# Nanobody recognition of an Aneurinibacillus cupin protein

The target was a cupin domain-containing protein from Aneurinibacillus, possibly a single domain of it.

Target sequence: MQVVKLKNLIEEKQIARAKVLSFDKGDIVNLQVKTGEKIARHQTPCDAVVTVVSGEVLFSAGEEAVRLTPGMLIHLKPHEDHELLAIEDASLLVMKIGENRNCGHHG

Starting nanobody, numbered sequentially: QVQLVESGGGLVQPGGRLRLSCAASGFTFKSFAMQWYRQSPGTERELVAAIDAGGKPTDYGDSVKGRFTISRDNAKTTVYLEMNSLKPEDTATYYCSAYTLTEGYWGRGTQVTVSS

Backbone model:
């Protein structure tokens, strides 16, 4: 059993990333983003799940945009283009799901 | 290892032009958004230009719009910044950056000096 307590990482940075859990079939990264910051369109090679721990983001994939708040999850297919804009200071968990050889979790 | 290596900086006169390159290795370049930032001594790092993974420019800093062009070549795993009509105010260290939701990388920077 691995237990992680999330920390505030954006007192000194506009965007911060911490890998909080890592195992054979997944990586979980805590992404923290200050209001107004954007992560431009990009893609990942495996399935990913994004959920909001606190705050609010506008999350876009393909032609769709969704306002993500705590209690919501979004699933991204492999190679699906996506982008993010922080509407409020936000803390998210980004879970990349799949075996390391297919997802690049440790390399 | 992930590496971002900037090049093409130097000394140039006002009104001149330069082309910066950022050679990337150690990650799947075509999946990442890429950005150029700059920083002068005593200032905060500021966004110069951004380009998405598909090669579409997505942002330019207000002071460089119309003068600078970002582009990328996925086959060469390189991002470029074409800088035209350079001004003394463009003097800075220019940094290449690569981002996804879960990953963020920075280069060591290349110096651009615009002076008579």
């Amino acid at each position: 059993m691995q237990v992680v307590k999330l920390k505030n990482l954006i007192e000194e940075k506009q965007i911060a990333r911490a890998k909080v859990l890592s195992f054979d079939k997944g990586d979980i990264v805590n992404l923290q983003v200050k209001t107004g910051e954007k992560i431009a369109r990009h893609q990942t090679p495996c399935d990913a799940v994004v959920t909001v721990v606190s705050g609010e983001v506008l999350f876009s994939a393909g032609e769709e945009a969704v306002r993500l708040t705590p209690g919501m999850l979004i699933h991204l297919k492999p190679h699906e283009d996506h982008e993010l804009l922080a509407i409020e200071d936000a803390s998210l968990l980004v879970m990349k799901i799949g075996e390391n050889r297919n997802c690049g979790h440790h390399g | 290892q992930v590496q971002l290596v900037e090049s093409g900086g130097g000394l140039v006169q006002p009104g001149g032009r330069l082309r910066l390159s950022c050679a990337a290795s150690g990650f799947t370049f075509k999946s990442f958004a890429m950005q150029w930032y700059r920083q002068s001594p005593g200032t905060e790092r500021e966004l110069v230009a951004a380009i998405d993974a598909g090669g579409k420019p997505t942002d330019y800093g207000d002071s460089v719009k119309g003068r600078f062009t970002i582009s990328r070549d996925n086959a060469k795993t390189t991002v470029y910044l074409e800088m035209n009509s350079l001004k003394p105010e463009d003097t800075a260290t220019y940094y290449c950056s690569a981002y996804t939701l879960t990953e963020g990388y920075w280069g060591r920077g290349t110096q651009v000096t615009v002076s008579s």

Nothing was measured in a laboratory: the structures were modelled, and each effect was judged from a computed score of the interface.

## The binder's CDR2 and CDR3

The first design combined D52K and E103Y. The binder's Asp52, in CDR2, had rested against target Arg41, and Glu103, in CDR3, had a backbone hydrogen bond to target Arg17. Predicted binding was greatly reduced, and no reliable pose emerged. Both substitutions removed a negative charge near an arginine, which may have been unfavorable.

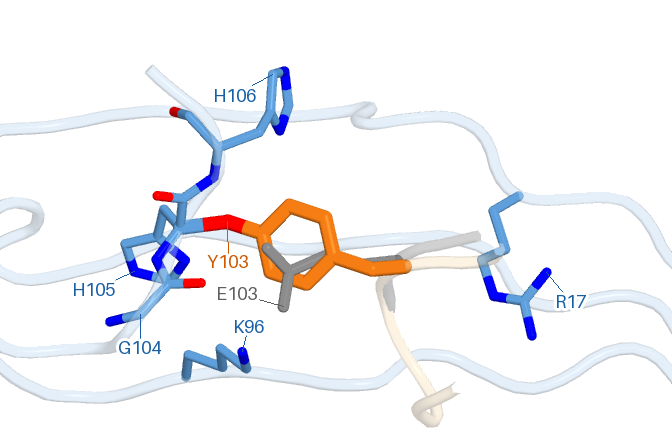
E103Y near target Arg17, Lys96 and His105, with the old side chain gray, the new one orange and target residues blue. The close-ups each come from a single predicted structure, whose polar contacts are dashed; the text counts only contacts that most of the models share.

A33Y and D52N altered the binder's Ala33, which lay against target Ala40, and again Asp52. This design was predicted to bind far more weakly than the start, and its placement was uncertain. Tyrosine may have been too large for a spot where two alanines met, though its effect was not isolated.

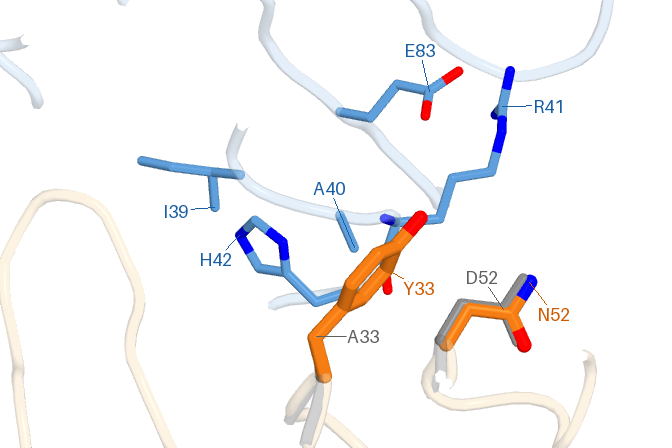
A33Y and D52N, laid onto the earlier pose, near target Ala40, Arg41 and His42.

T102D and G104W both fell in CDR3, where Thr102 had contacted target Val29 and Val94, and Gly104 had grazed target Arg17. The predicted effect was strongly negative, with no dependable binding mode. A carboxylate is costly to bury against valines, and tryptophan needs much more room than glycine, so either could have been responsible.

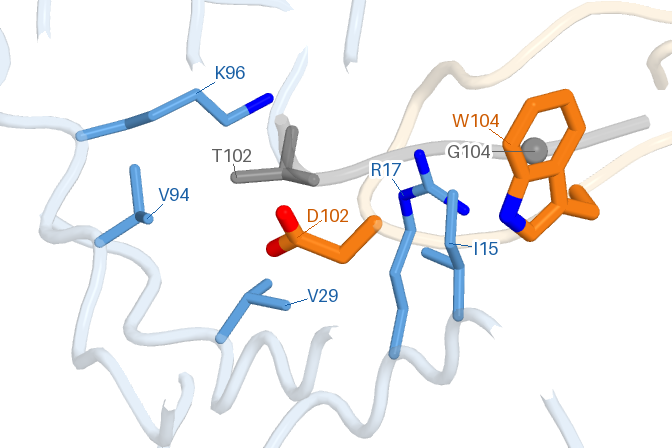
T102D and G104W, overlaid on the earlier pose, near target Arg17, Val29 and Val94.

S31A was paired with L101V. The binder's Ser31, in CDR1, had lain against target Gln43, their backbones hydrogen bonded. Leu101 had filled a pocket lined by target Leu31, Ile39, His42, Phe59, His82, Leu84 and Val94, while its backbone bonded to Arg17 and His42. The design was inferior by the score. Ala31 kept serine's contacts, but Val101 lost Phe59, Leu84 and the Arg17 bond, suggesting that valine was too short for the pocket.

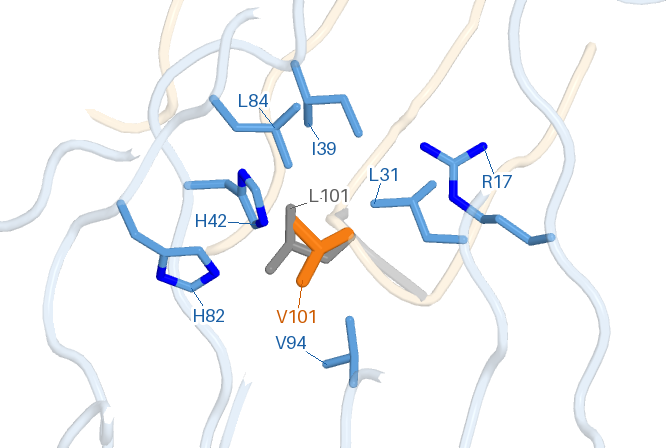
L101V among target Leu31, Ile39, His42, His82, Leu84 and Val94.

F32Y and A53P replaced the binder's Phe32, which only brushed target His42, and Ala53, which shared a backbone hydrogen bond with target Arg41. Predicted binding was reduced, and the pose could not be trusted. Proline lacks an amide hydrogen and restricts the backbone, so it may have disturbed the pairing with Arg41.

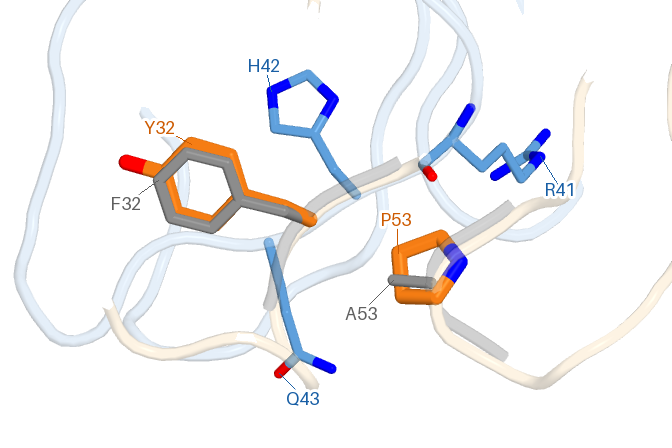
A53P and F32Y, superposed on the earlier pose, beside target Arg41, His42 and Gln43.

T100A and G104I returned to CDR3. Thr100 had rested on target His42 and bonded through its backbone to target Arg17, which Gly104 scarcely reached. The design was predicted to bind much more weakly and had no convincing pose. Trimming threonine or crowding position 104 could each have unsettled the loop carrying Leu101.

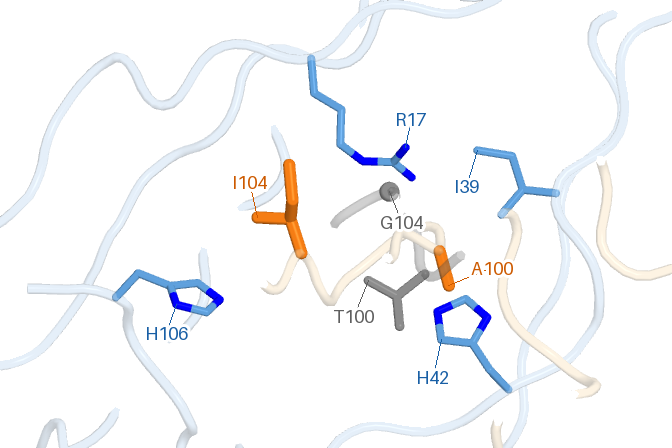
T100A and G104I near target Arg17, Ile39 and His42.

## CDR1 and the target's loops

S31L was made alone, at the binder serine that lay against target Gln43 and paired with its backbone. Predicted binding improved, and this design became the current lead. Leucine preserved both interactions and also reached target Pro45, whose nonpolar ring probably suited the longer hydrocarbon side chain. Elsewhere, the binder's Glu103 gained packing and a hydrogen bond with target His105.

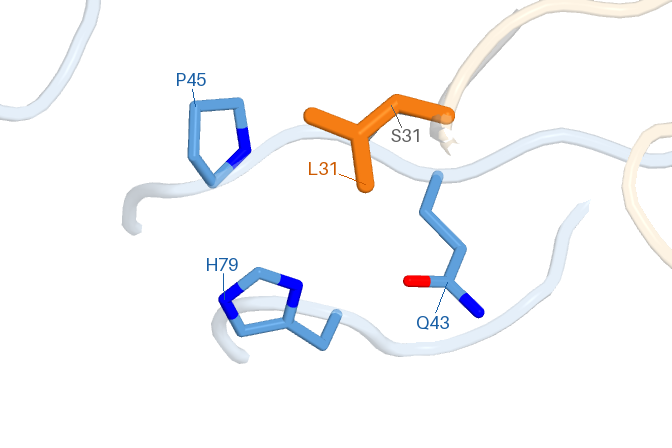
S31L beside target Gln43, Pro45 and His79.

F32N replaced a binder ring that made only glancing contact with target His42 and His105. The design was far inferior to the current lead by the score. Asn32 still skimmed His42, but the binder's Glu103 no longer packed against His105. Such small changes hardly explained the result; phenylalanine may have supported the shape of the binder's own loops.

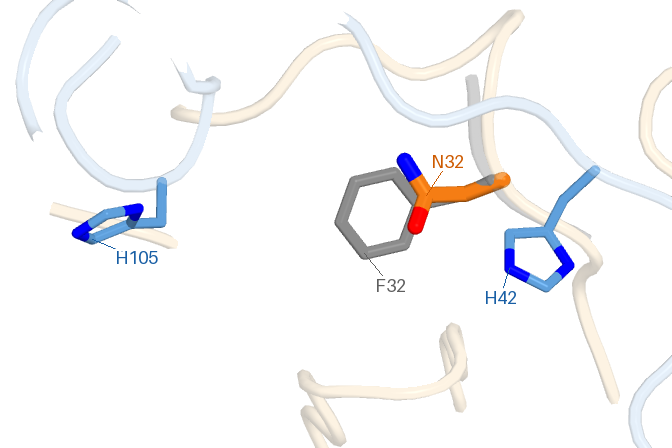
F32N near target His42 and His105.

L101T and E103R changed the binder's pocket-filling leucine and the glutamate that engaged target Arg17 and His105. Predicted binding fell sharply, leaving no credible pose. Threonine offered a short, polar group to a largely hydrophobic pocket, while arginine brought positive charge toward target Arg17 and Lys96. Both were plausible liabilities.

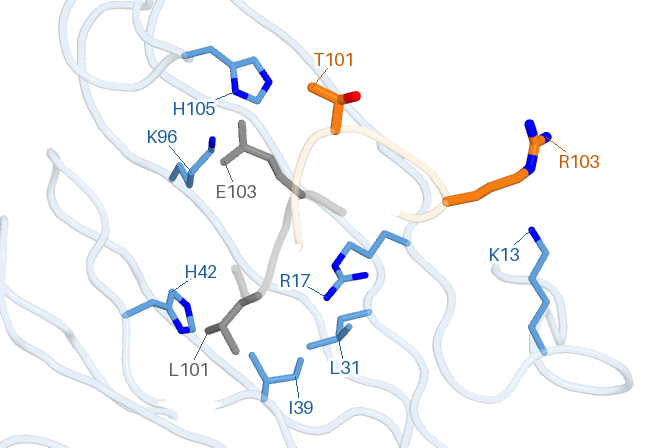
L101T and E103R, laid onto the earlier pose, near target Arg17, Leu31, His42, Lys96 and His105.

F32Y was next combined with Y99L. Both original binder residues were peripheral, Phe32 brushing target His42 and His105, and Tyr99 brushing target Arg17, Ile39 and His42. The predicted effect was negative. Tyr32 packed against His105 and formed a hydrogen bond to it, and Leu99 remained peripheral. However, the binder's Asp52 and Ala53 lost their hold on target Arg41, which may have outweighed the new bond.

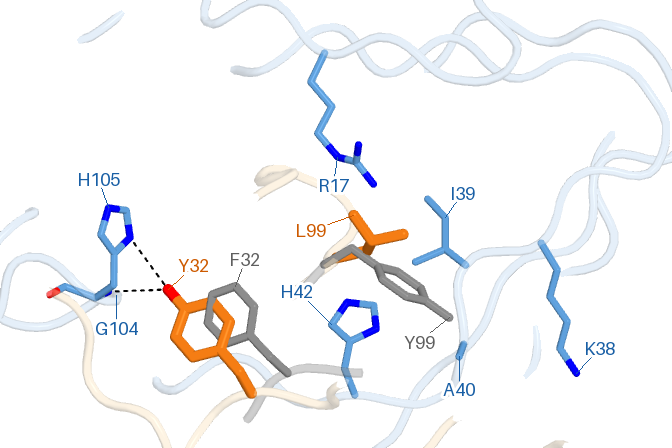
Y99L and F32Y near target Arg17, Ile39, His42 and His105.

## The target's pocket and its rim

D52W and T102F introduced aromatic rings where the binder's Asp52 had touched target Arg41 and Thr102 had touched target Val29, Val94 and Lys96. The design was predicted to bind more weakly than the current lead. Trp52 stayed against Arg41, and Phe102 extended to target Thr44, Ala48 and Met95. The binder's Gly26 and Thr28 also gained hydrogen bonds to target His106 and His105, respectively. These additions did not explain the decline, but they showed that a broader interface need not score better.

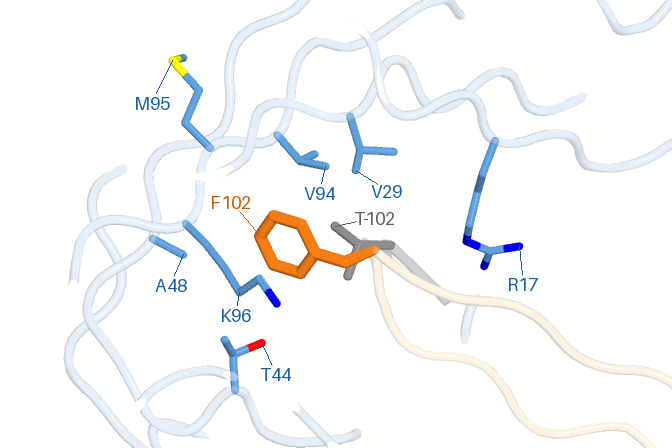
T102F among target Val29, Thr44, Ala48, Val94, Met95 and Lys96.

G26S accompanied L101E. The binder's Gly26 had been at the fringe of target His105, whereas Leu101 sat in the pocket against target Phe59, Leu84 and their neighbors. The predicted effect was heavily negative, and the binder could not be placed with confidence. Burying a charge among hydrophobic side chains seemed the likelier cause.

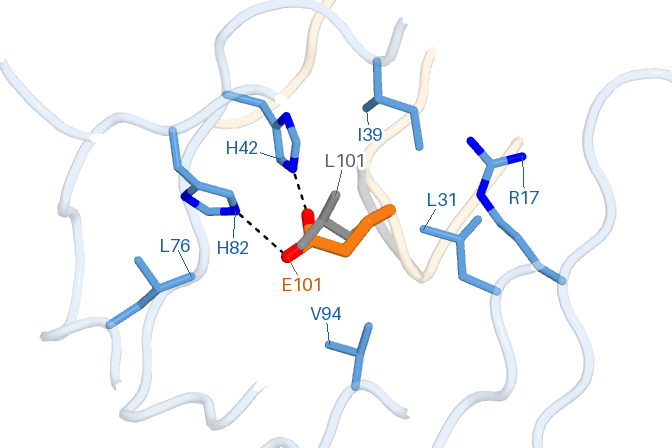
L101E among target Leu31, Ile39, His42, His82 and Val94.

F32H and T100S altered two binder residues near target His42. Phe32 had grazed it and His105, while Thr100 had leaned on it and made a backbone bond to target Arg17. Predicted binding was reduced. Ser100 retained threonine's contacts, but His32 no longer reached His105, and the binder's Glu103 lost its interactions there too. As with F32N, replacing phenylalanine may have loosened this edge.

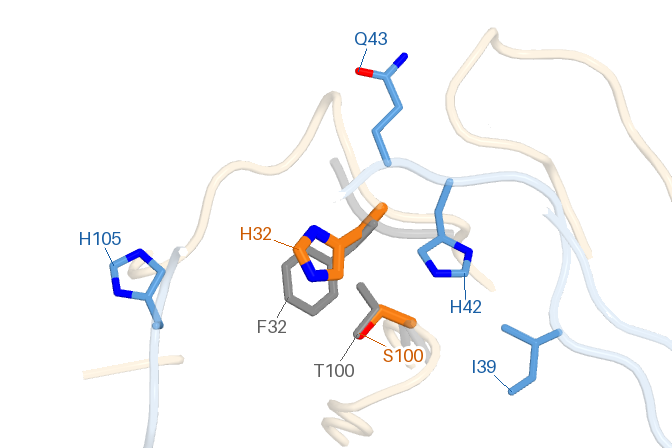
T100S and F32H near target Ile39, His42, Gln43 and His105.

L101V was then made alone, shortening the binder side chain that reached target Phe59 and Leu84. The design was predicted to bind far more weakly than the current lead and yielded no trustworthy pose. This isolated the importance of position 101. Hydrophobicity was apparently insufficient without leucine's length and shape.

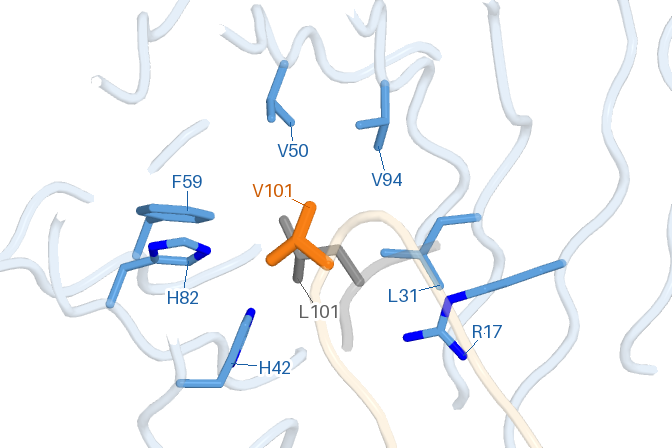
L101V among target Leu31, His42, Val50, Phe59, His82 and Val94.

F27N and T100Q replaced the binder's Phe27, in slight contact with target His105 and His106, and Thr100, which engaged target Arg17 and His42. By the score this design was greatly inferior, and its pose was unresolved. Phe27 commonly supports CDR1 in antibody domains, and glutamine may have fitted poorly beside His42, but the effects could not be separated.

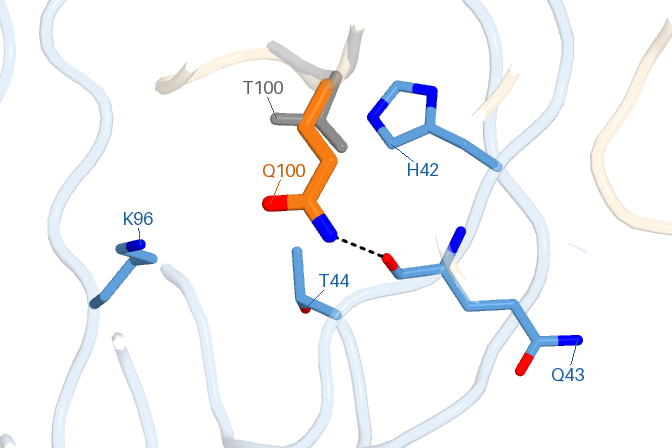
T100Q near target His42, Gln43, Thr44 and Lys96.

## Around target Arg17 and Arg41

A53S and G104A each added a single heavy atom. The binder's Ala53 had paired with the backbone of target Arg41 and touched target His42, while Gly104 had only skimmed target Arg17. The design was predicted to bind more tightly, and both substitutions joined S31L in the current lead. Ser53 kept alanine's contacts and Ala104 now packed against Arg17, although the binder's Glu103 lost contact with target His105. A methyl group may have fitted where tryptophan and isoleucine were too bulky, but neither substitution was tested alone.

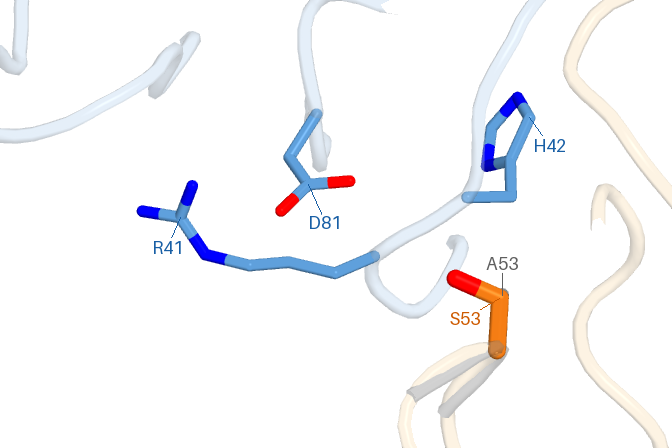
A53S beside target Arg41, His42 and Asp81.

F32L and Y99L removed two binder rings. In the current lead, Phe32 lightly touched target His42 and Tyr99 lay against target Ile39. Predicted binding dropped steeply. Leu32 packed on target His105, and the binder's Val2, Gly26 and Thr28 gained contacts with the target's C-terminal tail. Meanwhile, Leu99 made only faint contacts and Leu101 lost its backbone bond to target Arg17. Gains along the tail apparently could not offset a disturbance at the pocket.

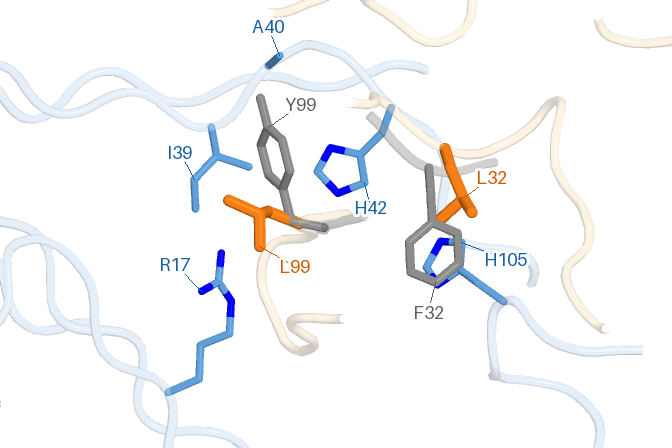
Y99L and F32L near target Arg17, Ile39, His42 and His105.

T58A and Y99V shortened the binder's Thr58, which just reached target Ala40, and Tyr99, which rested on target Ile39. The predicted effect was positive, and both substitutions were carried into the current lead. Ala58 and Val99 made only light contact with the target. The binder's Asp52 gained a hydrogen bond to the backbone of target Arg41, while its Asp59 lost a salt bridge to target Lys38. CDR2 may have settled more favorably, though neither substitution could be credited individually.

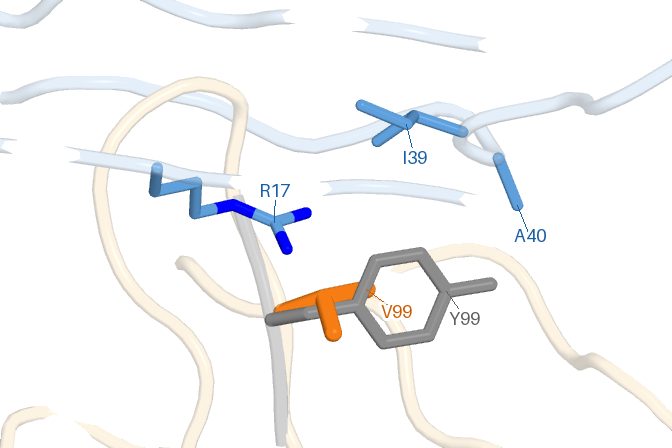
Y99V near target Arg17, Ile39 and Ala40.

L31S was combined with D52N. The binder's Leu31 had covered target Gln43 and Pro45, and Asp52 had packed on target Arg41 and bonded to its backbone, close to the like charge of target Glu83. The design was far inferior by the score. Asn52 kept the Arg41 interactions without that repulsion, while Ser31 kept Gln43 but lost Pro45. The lost packing fitted the earlier benefit of S31L, although aspartate's charge may also have mattered.

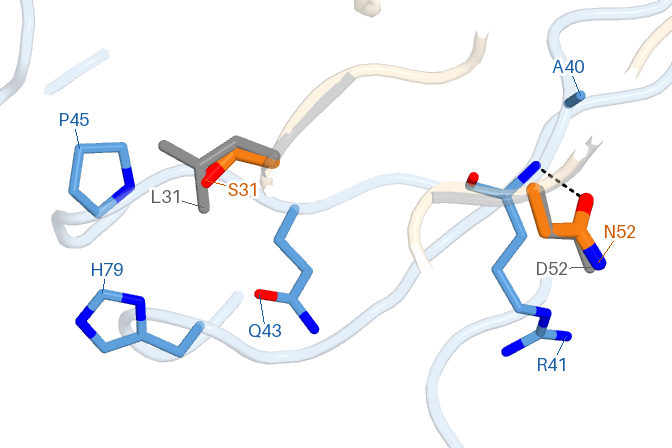
L31S and D52N near target Arg41, Gln43 and Pro45.

## The interface as a whole

The best design carried S31L, A53S, T58A, Y99V and G104A. It was predicted to bind much more tightly than the starting nanobody, and its interface was modelled with confidence.

Final sequence: QVQLVESGGGLVQPGGRLRLSCAASGFTFKLFAMQWYRQSPGTERELVAAIDSGGKPADYGDSVKGRFTISRDNAKTTVYLEMNSLKPEDTATYYCSAVTLTEAYWGRGTQVTVSS

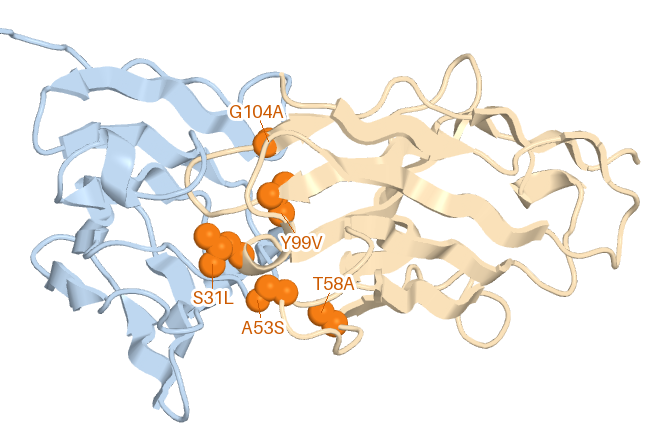
The final complex, with the target pale blue, the binder pale orange and side chains that differ from the start shown as orange spheres.

Above all, the predictions favored leucine at binder position 101, filling the pocket around target Phe59, Leu84 and Val94. Backbone hydrogen bonds from binder residues 100, 101 and 103 to target Arg17 accompanied this anchor. The preferred flanking residues were Thr100 against target His42, Thr102 against the target's valines, and a small Ala104 against Arg17. Glu103 supplied an acidic group that, in the final model, formed a salt bridge with target Lys96 and a hydrogen bond with His105.

In CDR1 and CDR2, the predictions favored backbone pairing with target Gln43 and Arg41, a hydrophobic Leu31 reaching target Pro45, a small Ala33 facing target Ala40, and Asp52 with Ser53 beside Arg41. Phe32 was best retained despite its modest contacts, whereas positions 58 and 99 accepted alanine and valine together.

The changes to avoid were shorter, polar or charged residues at binder position 101 and a small polar replacement for Phe32. Proline at 53, bulk at 33 or 104, and loss of the acids at 52 and 103 were also disfavored, though only in paired substitutions. Extra contacts with the target's tail did not by themselves improve predicted binding.